# Fitting a nanobody to a bacterial stress protein

A proline sits in a short loop between two helical stretches of our target, a bacterial stress protein. Its side chain closes back onto the backbone, forming a rigid, nonpolar ring.

The target sequence: MVEHLVILKFKPGTTSEQLETFLESAWGLRDKIEGIVDLSAGANYTERSQGFTHGVCVRFTDKAALDHYLPHPAHVEVVENCIKPIVDDIIVIDYEF

The starting binder, a nanobody of 121 residues: QVQLVESGGGLVQAGDSLRLSCAASGLTISDYVMGWFRQAPGREREFVASIYGDRAYIYGTDSVKGRFAISRDNAKNTMYLQMNSLKPEDTAVYYCAAVDGRGYYFSDGYWGQGTQVTVSS

Structure prediction before any mutation:
């Protein structure tokens, strides 16, 4: 299996509506893309995040499923329309288990 | 220096086919998420198709999905968009784009200059 971990920091002035749209769109990917075992997304509630306020975790069946996810239209729409306009910084870790 | 060059556009009649090409230099297309975008006059640029690894996707209405296909030839370092049964609504400038893992966004990636496709009724 592959774990795809994403943490996000957003630009000053990002609205709660924009954050809600981002979270809803990220959760929606779970049902739109093959090879996703599970997906979660949420706001951070702890203090050790160094300004990163949100996380997305996507579990895939294998590396090929992650490779299918990257160009998938549903994923491209979320990244370009919901994340890119408001993101200040993003850290991504992918690992096998 | 990375360069993406589109070709194959032109003026055609409704029902015709075109094959667009995106020749890449300065990058290896198999290492990138490659995509096609289009922009009609007075409209925002829209996503059309993407390819990475062994997966290819066409975005849009069922009509577009049944008429367009994306492919690549790694030996020629060239991506293609096959457009069949063209309609006047397909009239646009077509752009190829590439994004690596560090960019993550097509909007921050490499872009060609575009090729005009005009479909007369």
């Amino acid at each position: 299996m592959v774990e795809h971990l994403v943490i996000l920091k957003f630009k000053p002035g990002t609205t709660s509506e924009q954050l809600e749209t981002f979270l809803e769109s990220a959760w929606g990917l779970r049902d739109k893309i093959e090879g996703i075992v599970d997906l979660s997304a949420g706001a951070n509630y702890t203090e050790r995040s160094q300004g990163f306020t949100h996380g997305v975790c996507v579990r895939f069946t294998d590396k090929a499923a992650l490779d299918h996810y990257l160009p998938h239209p549903a994923h491209v729409e979320v990244v370009e329309n919901c994340i890119k306009p408001i993101v200040d910084d993003i850290i991504v870790i992918d690992y096998e288990f | 220096q990375v360069q993406l060059v589109e070709s194959g556009g032109g003026l055609v009649q409704a029902g015709d086919s075109l094959r667009l090409s995106c020749a890449a230099s300065g990058l290896t297309i198999s290492d990138y998420v490659m995509g096609w975008f289009r922009q009609a006059p007075g409209r925002e640029r829209e996503f059309v198709a993407s390819i990475y690894g062994d997966r290819a996707y066409i975005y849009g209405t069922d009509s577009v999905k049944g008429r367009f296909a994306i492919s690549r030839d790694n030996a020629k370092n060239t991506m293609y968009l096959q457009m069949n049964s063209l309609k006047p609504e397909d009239t646009a400038v077509y752009y190829c784009a590439a994004v690596d893992g560090r960019g993550y966004y097509f909007s921050d990636g490499y872009w060609g200059q575009g090729t005009q496709v005009t479909v007369s009724s």

That proline is target Pro71, counting sequentially along each chain rather than by an antibody scheme. All structures and effects here are computed, and no binding has been measured.

Each variant adds substitutions to the baseline, the best nanobody so far, and is compared with it. The first baseline is the starting design, which has no reliably predicted position on the target.

## 1. What does V33I/D54V/Y104W do?

Prediction: The effect is negative. These substitutions add nonpolar bulk to all three binding loops, CDR1, CDR2 and CDR3. Neither the variant nor the baseline is placed with confidence, so contacts cannot explain the difference.

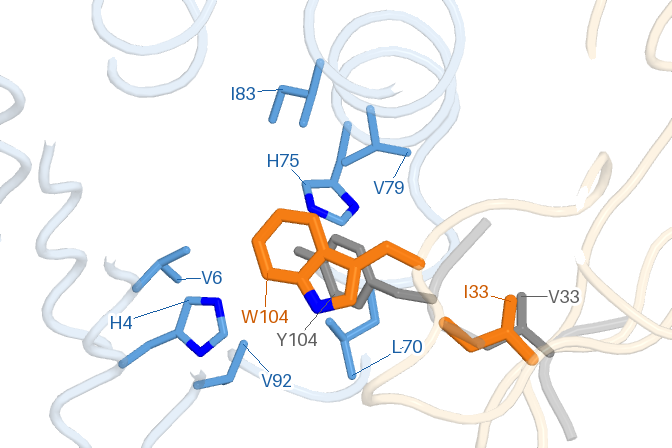
Y104W and V33I near target Leu70, Val79 and Val92, with old side chains in gray, new ones in orange and target residues in blue. Each close-up shows one of several predicted models, with close polar atoms joined by dashes; the description keeps to bonds found in a majority of the models.

## 2. How does V33I/Y105L/F106W fare?

Prediction: This set also has a negative effect. CDR1 gains a slightly larger side chain, while CDR3 loses one aromatic ring and enlarges its neighbor. The docking remains too uncertain to suggest a cause.

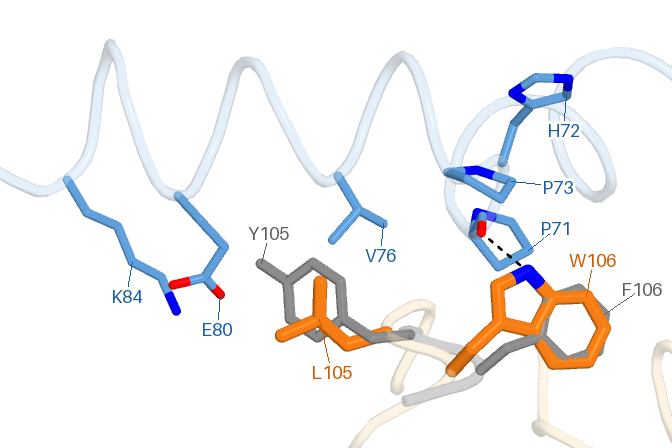
Y105L and F106W near target Pro73, Val76 and Glu80, with the old binder overlaid on the new pose.

## 3. What comes of I51L/Y105K?

Prediction: The result is negative. CDR2 swaps one branched side chain for another, and CDR3 trades a ring for a flexible, charged lysine. There are still no dependable contacts to read, and the starting design remains the baseline.

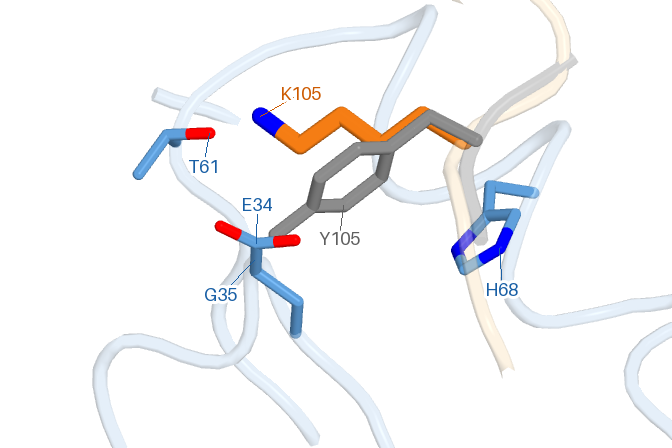
Y105K with target Glu34, Thr61 and His68, the old binder overlaid on the new pose.

## 4. What does Y52F/Y59N/Y104F do?

Prediction: The effect is large and positive, and this variant becomes the baseline. The nanobody now has a well-defined position. In CDR2, Phe52 rests against target Asp67, Leu70 and Pro71, and Asn59 meets target Pro73. In CDR3, Phe104 nestles among target Val79, Ile83, Ile90 and Val92.

Phenylalanine is tyrosine without the hydroxyl. Burying a hydroxyl among nonpolar side chains costs it hydrogen bonds to water, so removing it plausibly suits the surroundings of binder position 104. The three substitutions arrive together, however, and none can claim the gain alone.

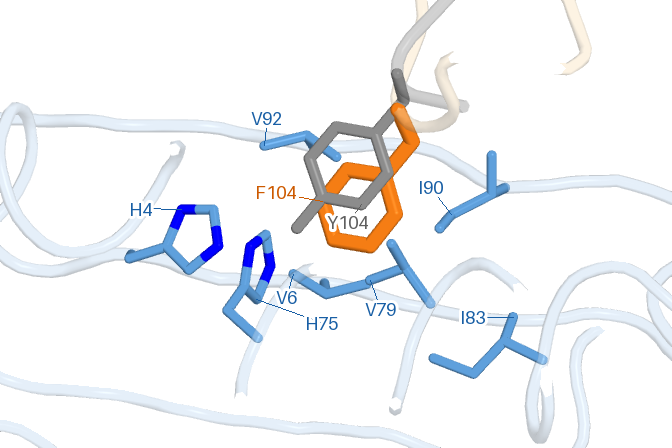
Y104F among target Val79, Ile83, Ile90 and Val92.

## 5. What happens with I29F/F52Y/F104R?

Prediction: A strongly negative effect follows, and the docking becomes uncertain. Binder Ile29 has no consistent target contact to lose. F52Y restores a hydroxyl near target Leu70 and Pro71, while F104R brings a charge to the hydrophobic patch around target Val79, a likely mismatch.

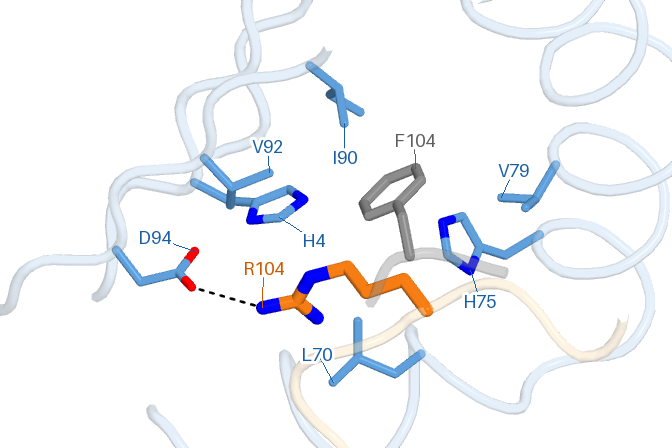
F104R with target Leu70, His75, Val79 and Val92.

## 6. How does N59Y/F104R/S107R compare?

Prediction: The effect is sharply negative, with no trustworthy placement. Arginine again replaces the binder's Phe104, and a larger side chain replaces its Asn59 beside target Pro73. In the baseline, binder Ser107 touches target Lys84 and hydrogen-bonds to target Glu80 through both backbone and side chain. Arginine could pair with a glutamate, but may be too long for this arrangement.

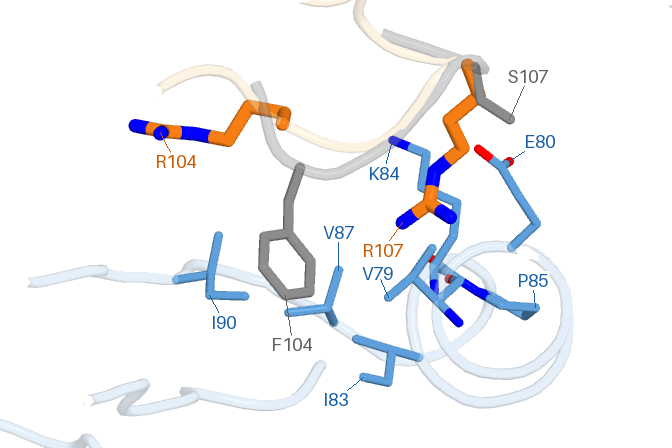
F104R and S107R near target Val79, Glu80 and Lys84, overlaid on the baseline pose.

## 7. What about F52Y/D54G/F104N?

Prediction: Together they have a large negative effect, leaving the pose unresolved. Glycine lacks the side chain that binder Asp54 uses to hydrogen-bond with target His68. Small, polar asparagine seems a poor stand-in for a ring against target Ile83 and Val92, and the hydroxyl added at binder position 52 may contribute too.

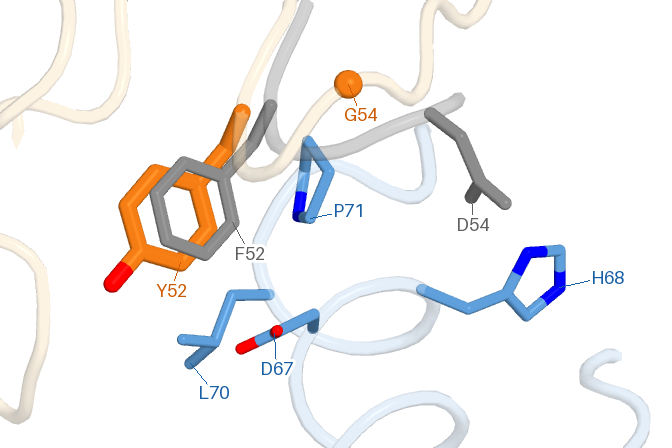
F52Y and D54G beside target Asp67, His68, Leu70 and Pro71.

## 8. Where does F52V/D54N/D108L lead?

Prediction: The outcome is strongly negative, and no clear docking emerges. Leucine cannot keep the salt bridge between binder Asp108 and target Lys84, and valine offers target Pro71 less surface than phenylalanine does. Asparagine could still hydrogen-bond to target His68, though without aspartate's charge. Any of these differences may matter.

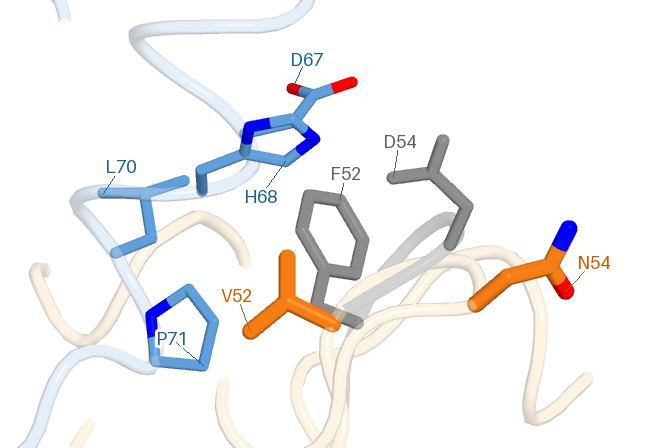
F52V and D54N near target Asp67, His68 and Pro71, overlaid on the baseline pose.

## 9. What does R55Y/F104Y/D108W change?

Prediction: It has a large negative effect, and the pose is no longer dependable. The variant replaces binder Arg55, which lies against target His68, and removes the charged partner of target Lys84. It also returns the hydroxyl to binder position 104. That fits the idea of a patch preferring a nonpolar ring, without testing it separately.

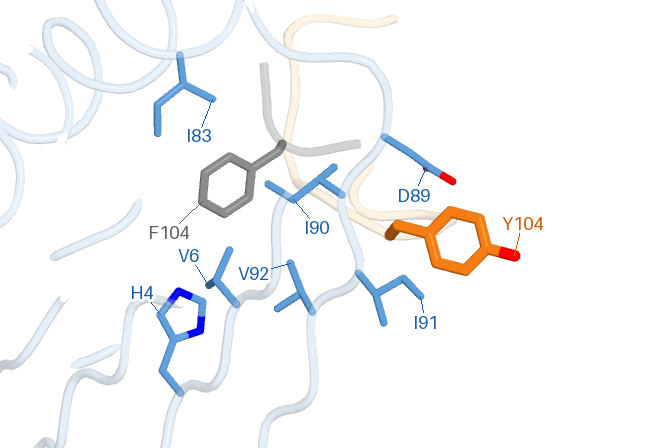
F104Y near target Ile83, Ile90 and Val92, overlaid on the baseline pose.

## 10. How does F52I/Y57L/S107H fare?

Prediction: The effect is negative by a wide margin, with uncertain docking. In the baseline, binder Tyr57 lies along target Pro71, His72 and Pro73 and hydrogen-bonds to the backbone of target His68. Aromatic faces often sit well against proline, so losing two rings here is plausibly costly. Histidine may also disturb the bonds from binder Ser107 to target Glu80.

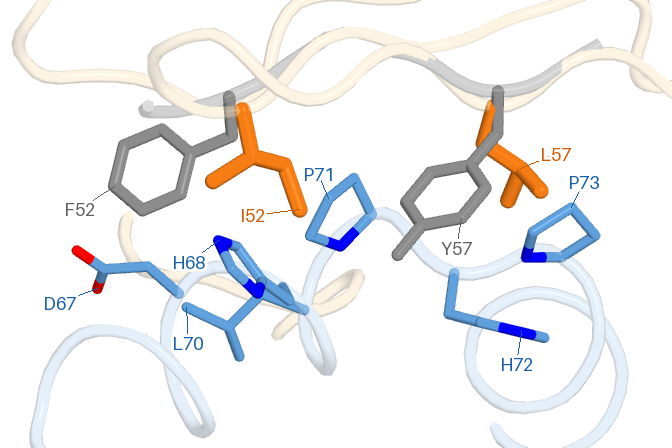
Y57L and F52I near target His68, Pro71 and Pro73, overlaid on the baseline pose.

## 11. What comes of V33I/F106V/S107Y?

Prediction: This combination is strongly negative and cannot be placed reliably. In the baseline, binder Val33 touches target Pro71, while binder Phe106 covers target Val76 and bonds through its backbone to target Glu80. Shrinking Phe106 while enlarging its neighbor Ser107 could pull CDR3 out of line with that glutamate.

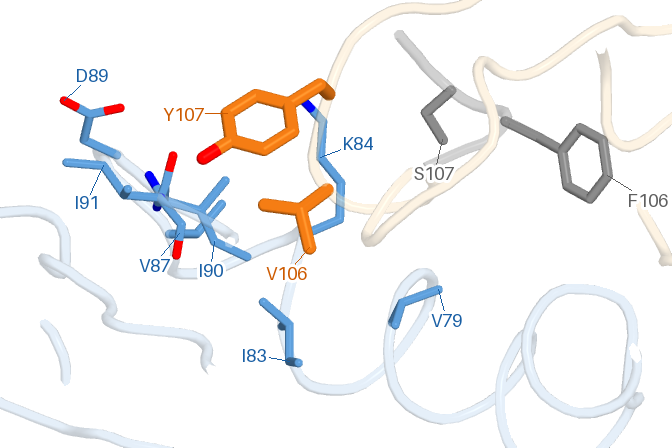
S107Y and F106V with target Val79, Ile83 and Lys84, overlaid on the baseline pose.

## 12. What happens with I51H/D54R/Y57F?

Prediction: A large negative effect results, and the placement is in doubt. Binder Ile51 only grazes target Pro71, but the other two substitutions both alter hydrogen-bond partners of target His68. Removing a tyrosine hydroxyl may be costly here because, on binder Tyr57, that group has a bond to make.

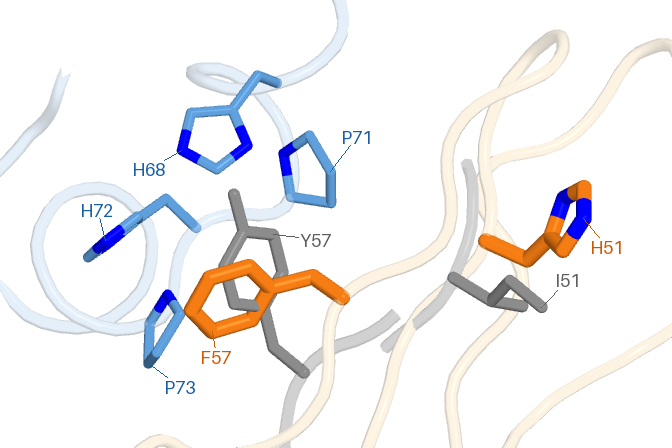
Y57F and I51H beside target His68, Pro71, His72 and Pro73.

## 13. How does F52L/Y57W/I58S compare?

Prediction: Its effect is heavily negative, with no settled pose. Binder Ile58 makes only glancing contact with target Pro73, so the two rings around target Pro71 are likelier causes. Leucine lacks the flat face of binder Phe52, and tryptophan is larger than binder Tyr57, with its hydrogen-bond donor in a different place.

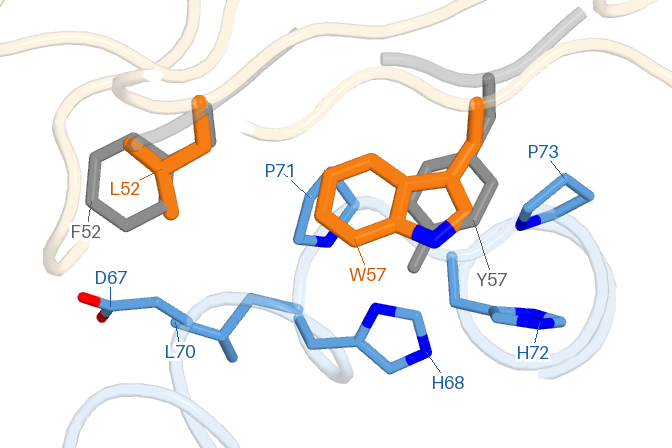
Y57W and F52L with target His68, Leu70, Pro71 and Pro73.

## 14. What about V33I/R102Y?

Prediction: The effect is positive, and both substitutions join the baseline. Binder Ile33 keeps valine's contact with target Pro71 and also reaches target Leu70. Where binder Arg102 has no lasting contact, Tyr102 hydrogen-bonds to target Asp67 and leans on target Leu70.

Fuller coverage of that leucine may explain the gain. V33I also appears in three rejected variants, so its own contribution is unclear.

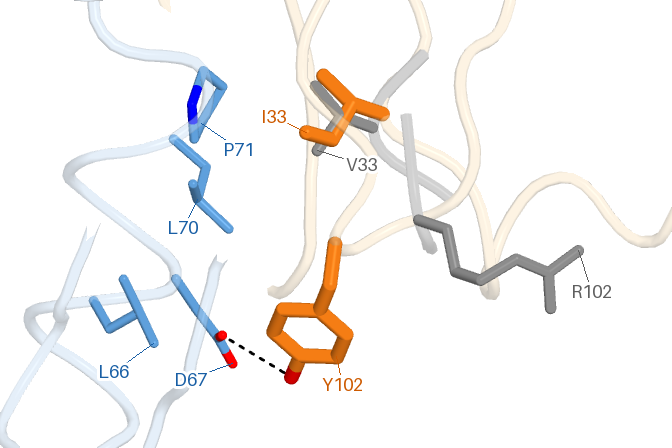
V33I and R102Y beside target Leu66, Asp67, Leu70 and Pro71.

## 15. What does F52R/G103K do?

Prediction: The pair has a strongly negative effect and leaves the docking unclear. A flexible, charged chain replaces the ring of binder Phe52 against target Asp67 and Pro71, and the nearby aspartate apparently does not compensate. Binder Gly103 has no regular target contact, but replacing it may restrict how CDR3 bends.

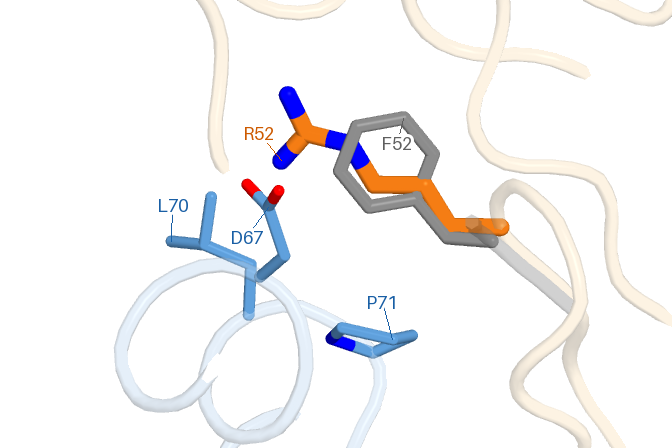
F52R with target Asp67, Leu70 and Pro71.

## 16. Where does D54N/Y102P/S107A lead?

Prediction: The result is sharply negative, without a credible pose. All three original side chains make hydrogen bonds, to target His68, Asp67 and Glu80 respectively. Proline and alanine lack the hydroxyls needed for the last two, and proline may also reshape the loop.

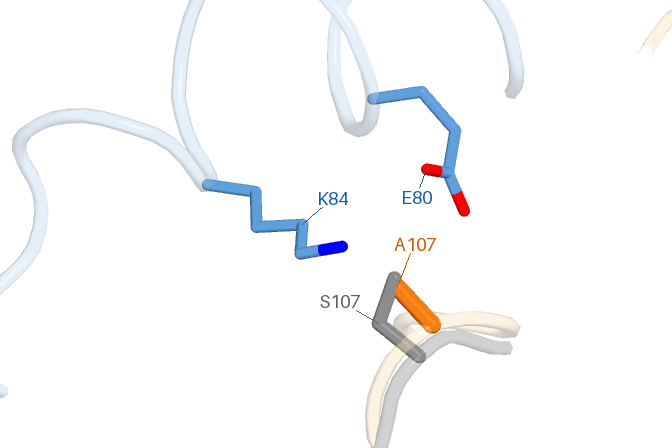
S107A beside target Glu80 and Lys84.

## 17. What does I33V/F52L/Y102H change?

Prediction: The effect is large and negative, and the placement becomes unreliable. All three side chains shrink, probably thinning the packing over target Asp67, Leu70 and Pro71. An earlier baseline docks well with binder Val33, which points toward the other two substitutions or the combination.

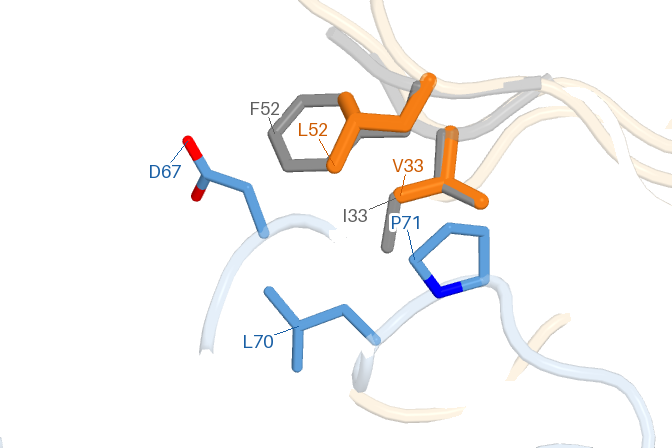
F52L and I33V near target Asp67, Leu70 and Pro71.

## 18. How does G101R/Y102G/Y105V fare?

Prediction: This set has a positive effect and becomes the baseline. Binder Gly101 only brushes target Leu70, whereas Arg101 forms a salt bridge with target Asp67. Next door, Gly102 gives up tyrosine's contacts with both those target residues. Binder Val105 still touches target Val79 and Lys84 but, unlike tyrosine, misses target Ile83 and Val87.

The new charge pair may outweigh the lost contacts, perhaps helped by the adjacent glycine's flexibility, though no variant separates these effects.

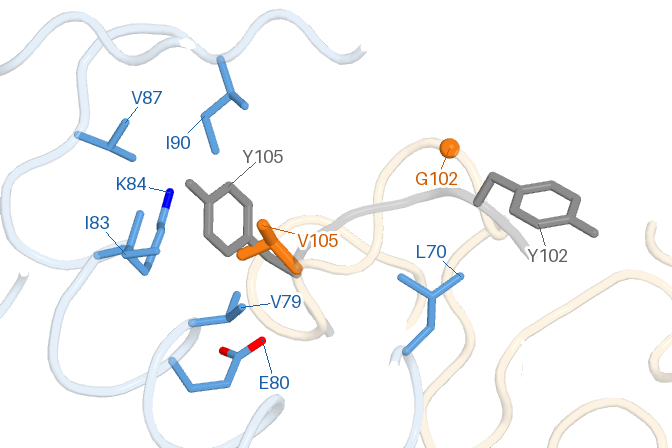
Y105V and Y102G with target Leu70, Val79, Ile83, Lys84 and Val87.

## 19. What happens with Y57L/F104W/V105Y?

Prediction: The effect is strongly negative, and confidence in the pose is lost. Leucine cannot reproduce the hydrogen bond from binder Tyr57 to the target's His68 backbone. Binder Phe104 now sits against target Leu70, His75, Val79 and Val92, where tryptophan may be too bulky. Tyrosine at binder position 105 is less suspect, since earlier baselines accommodate it.

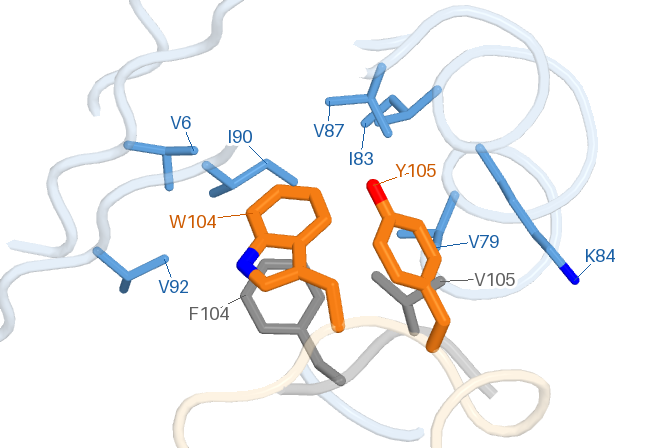
F104W and V105Y near target Val79, Ile83, Lys84 and Val92.

## What this target wants from a binder

The best design is variant 18, which carries V33I/Y52F/Y59N/G101R/R102G/Y104F/Y105V relative to the start. The overall predicted effect is large and positive, and the interface is modelled with confidence.

Its sequence: QVQLVESGGGLVQAGDSLRLSCAASGLTISDYIMGWFRQAPGREREFVASIFGDRAYINGTDSVKGRFAISRDNAKNTMYLQMNSLKPEDTAVYYCAAVDRGGFVFSDGYWGQGTQVTVSS

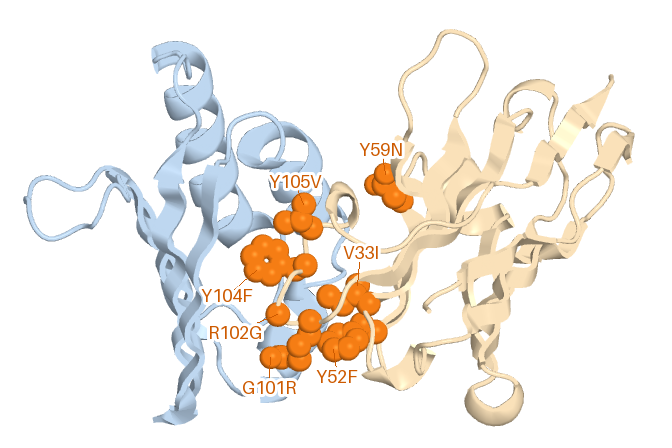
The whole final complex, with the target in pale blue, the binder in pale orange and side chains that differ from the start as orange spheres.

Around the target's Pro71 loop, the predictions favor aromatic rings edged with polar groups. Binder Phe52, Tyr57 and Ile33 gather on that proline, and binder Ser50 hydrogen-bonds to its backbone. Binder Asn59 and framework Phe47 meet target Pro73, while binder Asp54, Arg55 and Tyr57 hydrogen-bond to target His68.

On the target's nonpolar surface around Val76, Val79 and Val92, they favor hydrophobic side chains, here binder Phe104, Val105 and Phe106. The target's nearby charges each get a partner: binder Arg101 for Asp67, binder Ser107 and the Phe106 backbone for Glu80, and binder Asp108 for Lys84.

Every variant changes several residues, so preferences at single positions remain inferences. With that limit, the predictions disfavor polar or larger side chains at binder position 104, replacements for binder Phe52 or Tyr57, and the loss of binder Asp54, Ser107 or Asp108. They favor keeping that core and exploring at binder positions 33, 101, 102 and 105.